How does a small helical protein grip a surface made largely of loops, where oily rings lie among charged side chains and exposed backbone? It must cover the rings without leaving polar groups stranded. Our target is a probable nicotinate-nucleotide adenylyltransferase from Hydrogenimonas. All structures and outcomes here are model predictions, and experiments might show otherwise.

Target: MEVGKYTMEDKNRSVAIYGGSFDPPHIGHLEIIKKALYTLPIEKLIVIPAFISPFKKGHFAPPELRLKWLEKITYFDNRIEISDFELKKSKKSYTIDTVNHFSSVYDTIFFIIGADNLKSLHKWHKFDELDKKVKWVVVTRDDVKIPDKFIKLDIDIPISSSILREEIDPNKIPEEIRDEVVKFYKN

Starting binder: MAKTDVERLEELADELRLGLAGAESLREMLAVAEKVRRTADPEMRKVLRVYIDIARERLEEIERRRR

A model of the two together, with the target as the first chain:
């Protein structure tokens, strides 16, 4: 008797999307990625750096450098993908454009945001359409109250890229990129 | 002229980001970036150094493939 025929249906293709400037990437970003991979029922986590012109006033690292840094610190798990989708857009990109791109491949999209985005979330471009397409995941401390519809990712991350750009702290930068990042931002 | 040079450099950096930079674009990026670097503030010099390094590396790759 041949082994019984079995069918594995791949119906629950699930992904998490994590956007940000990553200017620079820091250990707080890695902790969020690790917590999401441990907590969420996902097959992939896609890290998507936003485009910010390096010629604007401030310490903005070129997108090519930010991609390189992200790749160096995420090699530890093959479920992590660094996407240049938003960087390859010739026009201003909106979150709905990113979600539409990945919804052609994935059935379920978990979209990761910081708690500071909650008050303005309804103002995002085409929010009503976006809201139907994603499951929102909010990074916040457990003691912060958020609406029950949101998935809470309980992490206290007292690290800010903007503060690091003003005063670099090597201890907040992953070892794999520490020397390069410190050299770029140090005055 | 620095304002015009910086605007051109931003266009060339956009071409690189979009995957549209060929050898001529990269050679111009080197020339304009080196010119702007001479009078740029320290923060801009760090950005320009990244683009100079990228352009040099990519031009070397293109020249190798032609041979």
């Amino acid at each position: 008797m041949e082994v019984g025929k079995y069918t594995m249906e791949d119906k629950n293709r699930s992904v998490a999307i994590y956007g940000g400037s990553f200017d620079p990437p820091h250990i707080g970003h890695l902790e969020i990625i690790k917590k999401a991979l441990y907590t969420l029922p996902i097959e992939k986590l896609i890290v998507i750096p936003a485009f910010i012109s390096p010629f604007k006033k401030g310490h903005f690292a070129p997108p090519e450098l930010r991609l390189k840094w992200l790749e160096k610190i995420t090699y530890f798990d093959n479920r992590i993908e660094i996407s240049d989708f938003e960087l390859k857009k010739s026009k201003k990109s909106y979150t709905i454009d990113t979600v539409n791109h990945f919804s052609s491949v994935y059935d379920t999209i978990f979209f990761i945001i910081g708690a500071d985005n909650l008050k303005s979330l309804h103002k995002w471009h085409k929010f009503d359409e976006l809201d139907k397409k994603v499951k929102w995941v909010v990074v916040t401390r457990d003691d912060v109250k958020i609406p029950d519809k949101f998935i809470k990712l309980d992490i206290d991350i007292p690290i800010s890229s903007s503060i690091l750009r003003e005063e670099i702290d090597p201890n907040k930068i992953p070892e794999e990129i520490r020397d390069e990042v410190v050299k770029f931002y140090k005055n | 002229m620095a304002k015009t040079d910086v605007e051109r450099l931003e266009e060339l950096a956009d071409e690189l980001r979009l995957g549209l930079a060929g050898a001529e674009s990269l050679r111009e990026m080197l020339a304009v970036a080196e010119k702007v670097r001479r009078t740029a503030d320290p923060e801009m010099r760090k950005v320009l150094r990244v683009y100079i390094d990228i352009a040099r590396e990519r031009l070397e790759e293109i020249e190798r493939r032609r041979r």

Every substitution is made in the binder and judged against the incumbent, the best design so far.

## Position 9

Leu9 rests against the target's Phe55, so what follows from changing leucine 9 to tyrosine? Computed binding drops sharply. No reliable pose emerges, perhaps because the larger ring does not fit.

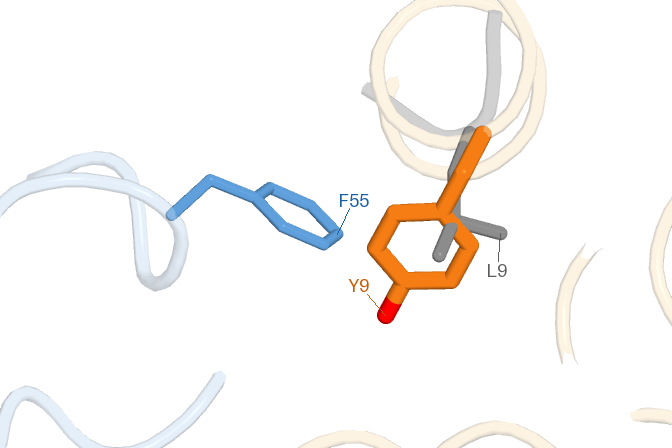
Leucine 9 to tyrosine, overlaid on the earlier pose near Phe55, with the old side chain gray, the new orange and target residues blue. Dashes in these pictures mark polar contacts in a single prediction; the text follows the consensus of the predictions, so the two can differ.

## Position 32

What about valine 32 to isoleucine, at a second-helix position without steady target contact? The substitution is predicted to be tolerated, though the incumbent stays. Isoleucine also remains off the interface, which probably explains the tie.

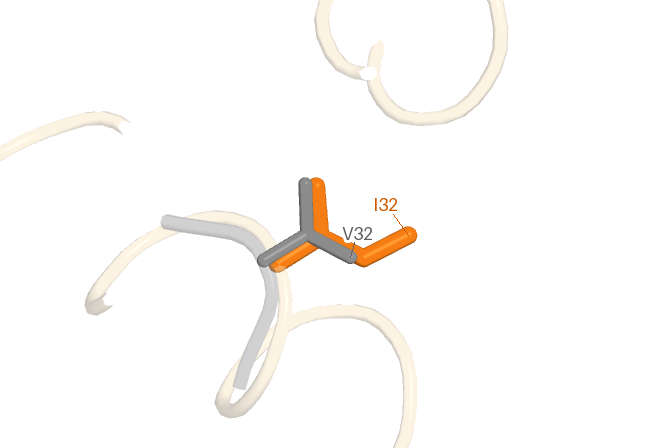
Valine 32 to isoleucine, with no target residue close enough to draw.

## Position 6

Val6 also lacks steady contact; does valine 6 to glutamate matter? This design comes out behind in the prediction. Glutamate finds no lasting partner either, so the contacts leave the loss unexplained.

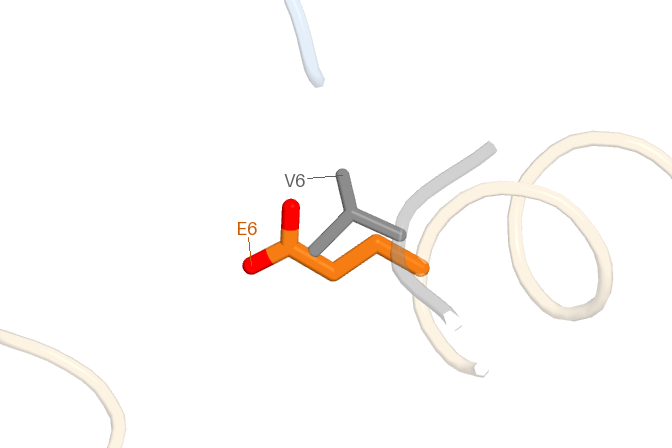
Valine 6 to glutamate, with no target residue within drawing range.

## Positions 16 and 51

Leu16 meets the target's Glu64, while Tyr51 covers its Pro54, Phe55 and Pro62. How does leucine 16 to isoleucine fare alongside tyrosine 51 to leucine? The pair is predicted to weaken binding. Ile16 only grazes Glu64 and Leu51 loses Pro54; either gap could be responsible.

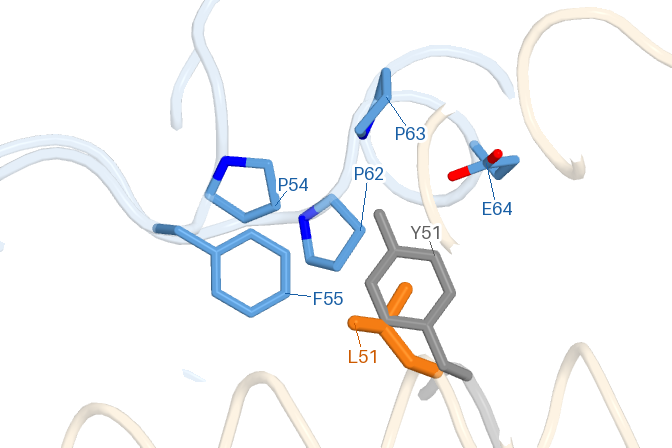
Tyrosine 51 to leucine, with target Pro54, Phe55, Pro62, Pro63 and Glu64.

## The hydroxyl at 51

What if the ring over those prolines loses only its hydroxyl, by tyrosine 51 to phenylalanine? The change is predicted to be severely damaging, leaving no dependable pose. The incumbent shows no hydrogen bond from that hydroxyl to the target, so its contacts offer no explanation.

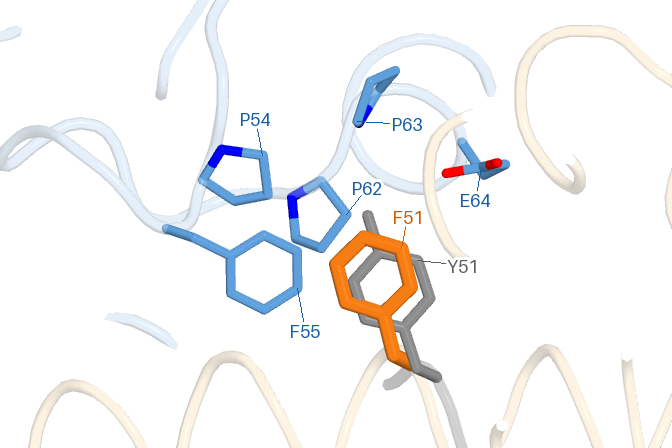
Tyrosine 51 to phenylalanine, beside target Pro54, Phe55, Pro62 and Glu64.

## Position 47

Val47 sits against the target's Pro54 and Phe55. What does valine 47 to alanine do? Computed binding goes far down, and the binder's placement becomes uncertain. A lone methyl probably leaves this nonpolar patch underfilled.

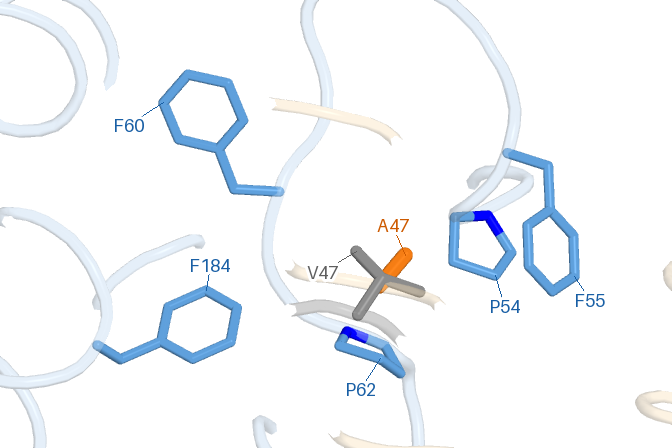
Valine 47 to alanine, among target Pro54, Phe55, Phe60, Pro62 and Phe184.

## Charge at 51

How does the target's patch of prolines and Phe55 respond to tyrosine 51 to aspartate? The design comes out far behind in the prediction, without a trustworthy pose. A short carboxylate likely suits neither these rings nor the target's nearby Glu64.

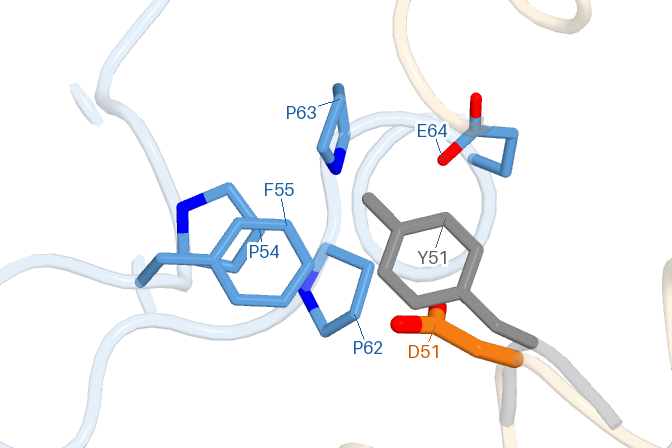
Tyrosine 51 to aspartate, overlaid on the earlier pose near target Pro54, Phe55, Pro62 and Glu64.

## Position 46

Lys46 touches the target's Phe184 and hydrogen-bonds to the backbone of Phe184 and Lys186. What comes of lysine 46 to isoleucine? The design is predicted to bind more weakly. Isoleucine contacts Phe184 and Asn187 but cannot supply those hydrogen bonds, the likely cost.

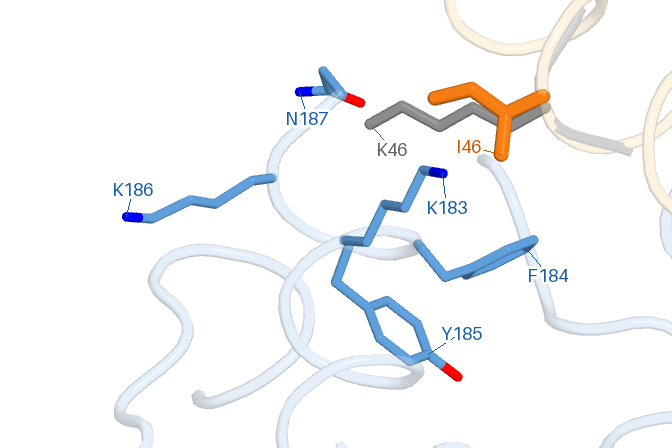
Lysine 46 to isoleucine, beside the target stretch from Lys183 to Asn187.

## Position 17

Arg17 lies along the target's Phe51, Pro63 and Leu87, bonds to the backbone of Leu87 and Lys89, and uses its own backbone to bond with Lys88. Where does arginine 17 to isoleucine lead? Computed binding falls steeply, and no convincing pose remains. Isoleucine presumably lacks the necessary reach and polar tip.

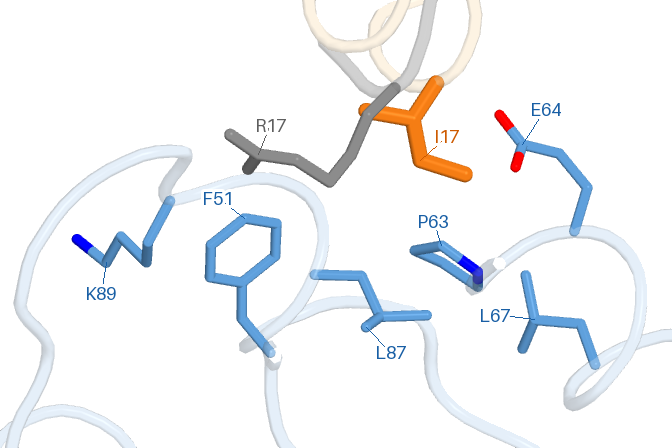
Arginine 17 to isoleucine, near target Phe51, Pro63, Leu87 and Lys89.

## Positions 17 and 18

Next to Arg17 and its hydrogen bonds, Leu18 leans on the target's Lys88. What of arginine 17 to leucine with leucine 18 to isoleucine? Together they are predicted to weaken binding. Both keep their positions' nonpolar contacts, but the hydrogen bonds vanish, a plausible cause that this pair cannot isolate.

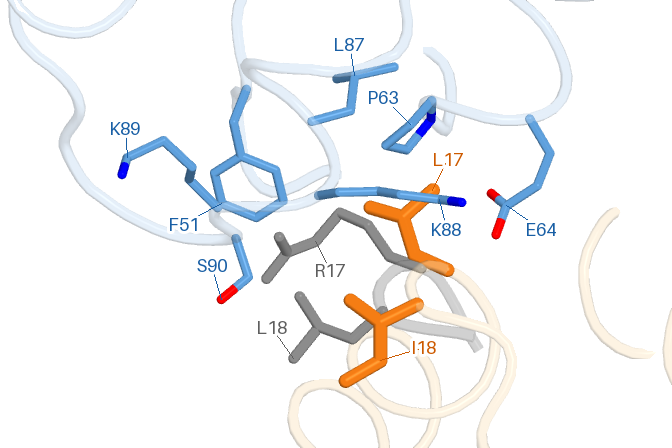
Arginine 17 to leucine and leucine 18 to isoleucine, near target Phe51, Pro63, Leu87 and Lys88.

## Positions 17 and 54

Ile54 touches the target's Glu64, near Arg17's seat on Pro63. How do arginine 17 to histidine and isoleucine 54 to phenylalanine fare together? They are predicted to be highly damaging, and the pose becomes unreliable. Histidine may be too short, or phenylalanine too bulky.

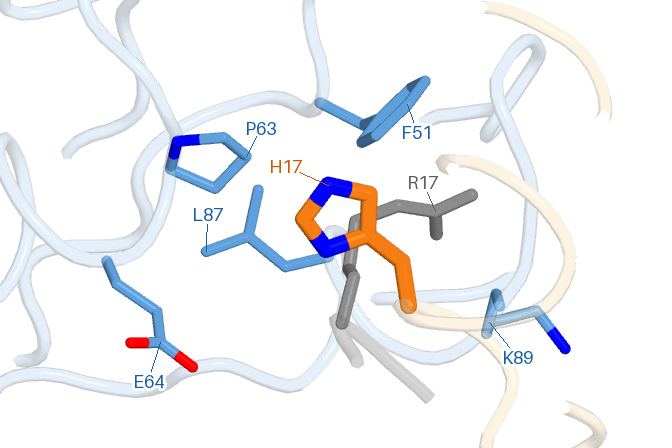
Arginine 17 to histidine, near target Phe51, Pro63, Glu64 and Leu87.

## Position 43

Glu43 touches the target's His59. What happens with glutamate 43 to phenylalanine? Computed binding goes up greatly, making this the incumbent. The ring keeps His59 and reaches the target's Phe60, Phe184 and Tyr185, an aromatic cluster that probably welcomes it more than a carboxylate. The binder's Lys46 also gains a hydrogen bond to the backbone of target Lys183.

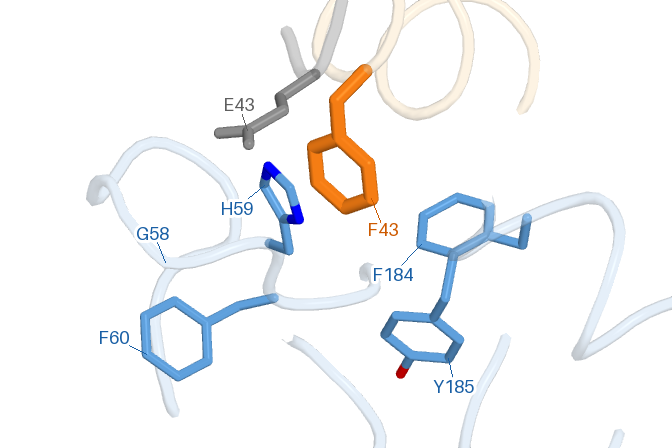
Glutamate 43 to phenylalanine, with target His59, Phe60, Phe184 and Tyr185.

## Position 47 again

With Phe43 in place, Val47 meets the target's Pro54, Pro62 and Phe184. What does valine 47 to isoleucine change? Computed binding holds about level, and valine stays. Isoleucine keeps Pro54 and trades the others for Phe55, apparently an even exchange.

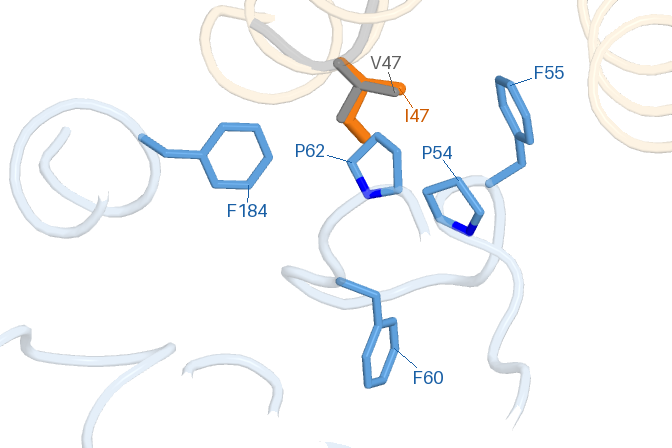
Valine 47 to isoleucine, among target Pro54, Phe55, Pro62 and Phe184.

## Positions 17 and 51

Arg17 still bonds to the target's 87–89 stretch, and Tyr51 still covers its prolines. What follows from arginine 17 to alanine with tyrosine 51 to glutamine? The design trails badly in the prediction and has no settled pose. Both substitutions probably sacrifice useful contact, though their shares cannot be separated.

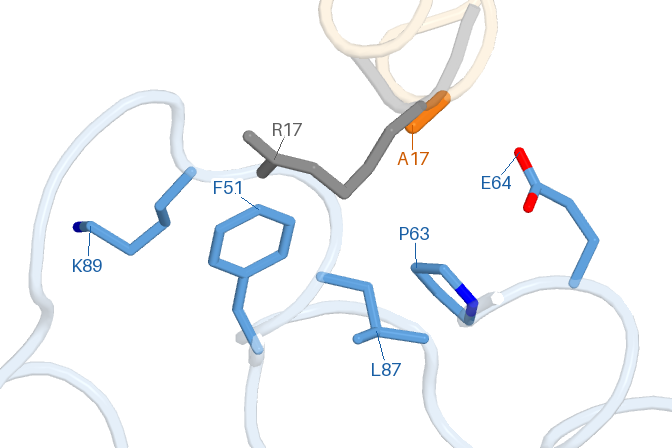
Arginine 17 to alanine, near target Phe51, Pro63, Leu87 and Lys89.

## Position 9 again

Back where Leu9 meets the target's Phe55, what about leucine 9 to isoleucine? It is predicted to be tolerated, without displacing the incumbent. Isoleucine keeps that contact, suggesting that a similarly sized aliphatic group suffices.

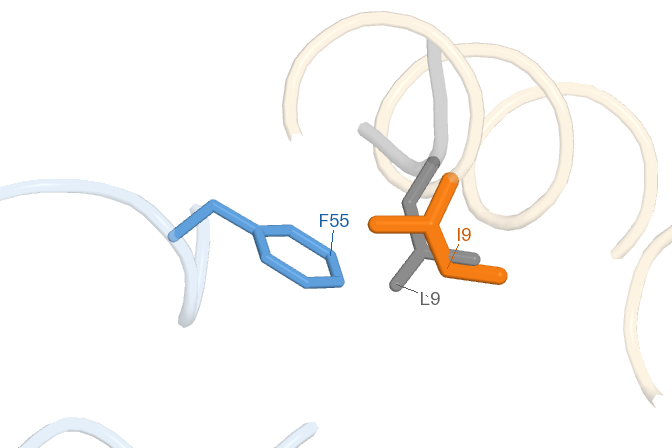
Leucine 9 to isoleucine, beside target Phe55.

## Charge at 17

Arg17 spans the target's Phe51 and Leu87 and bonds to backbone. What does reversing its charge, arginine 17 to aspartate, do? The design is predicted to bind far more weakly. Aspartate touches only the target's Pro63 and loses the hydrogen bonds; repulsion from nearby Glu64 may contribute.

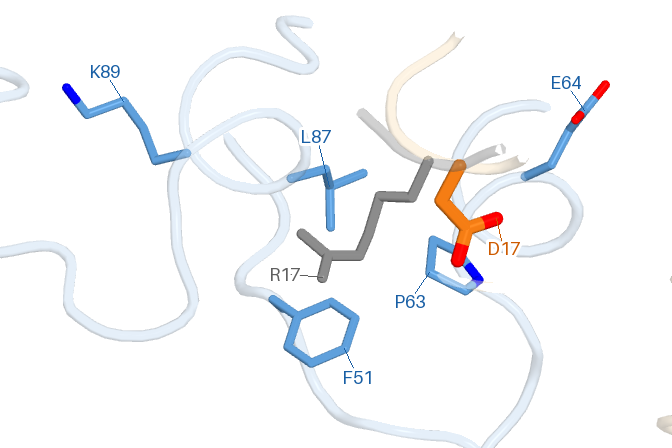
Arginine 17 to aspartate, near target Phe51, Pro63, Glu64 and Leu87.

## Positions 18 and 48

Leu18 now contacts the target's Lys88, Lys89 and Ser90, while Leu48 just brushes its Phe55. What results from leucine 18 to alanine with leucine 48 to tyrosine? The pair comes out ahead in the prediction and is kept. Tyr48 settles against Phe55, while Ala18 only skims Lys88. The binder's Val6 also reaches Phe55 and its Asp14 hydrogen-bonds to Ser90, though Arg17 lets go of Leu87 and Lys88. Fuller cover of Phe55 may explain the gain, but neither substitution is tested alone.

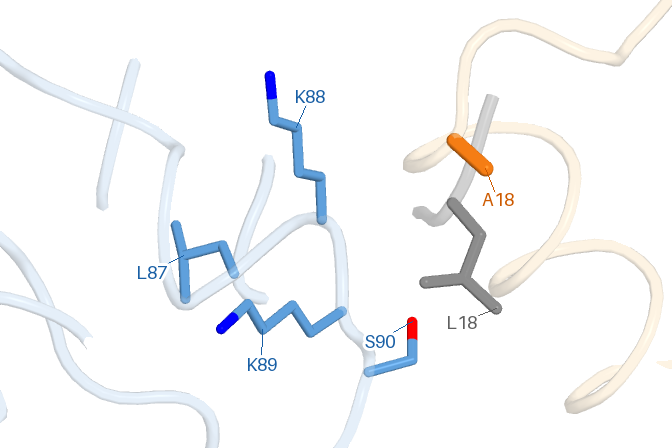
Leucine 18 to alanine, beside target Leu87, Lys88, Lys89 and Ser90.

## What does this target want?

The best design carries Phe43, Ala18 and Tyr48, and comes out far ahead of the start in the prediction.

Final binder: MAKTDVERLEELADELRAGLAGAESLREMLAVAEKVRRTADPFMRKVYRVYIDIARERLEEIERRRR

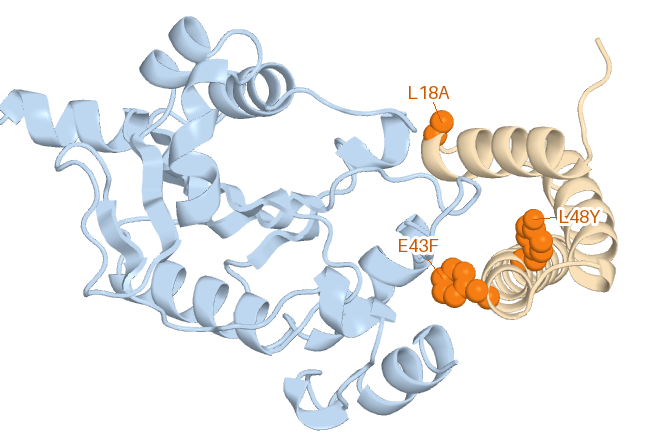
The final complex, with the target pale blue, the binder pale orange and the changed side chains as orange spheres.

The predictions favor enclosing the target's Phe55, here with the binder's Val6, Leu9, Glu10, Ala13, Met44, Tyr48 and Tyr51. They favor phenylalanine at binder position 43 against the aromatic cluster, leucine or isoleucine at 9, and valine or isoleucine at 47.

They also favor side chains that combine carbon surface with a polar tip. The binder's Lys46 bonds to target backbone, while its Arg17 ends up on Phe51 and Pro63, with a salt bridge to Glu64 and a hydrogen bond to Ser90. The binder's Tyr51 covers Pro54 and Pro62 and, in the final model, hydrogen-bonds to Glu64.

On the binder, the predictions argue against tyrosine at 9, alanine at 47, glutamate at 6 and isoleucine at 46, and against every replacement tried for Arg17 or Tyr51, although several of those are seen only in pairs.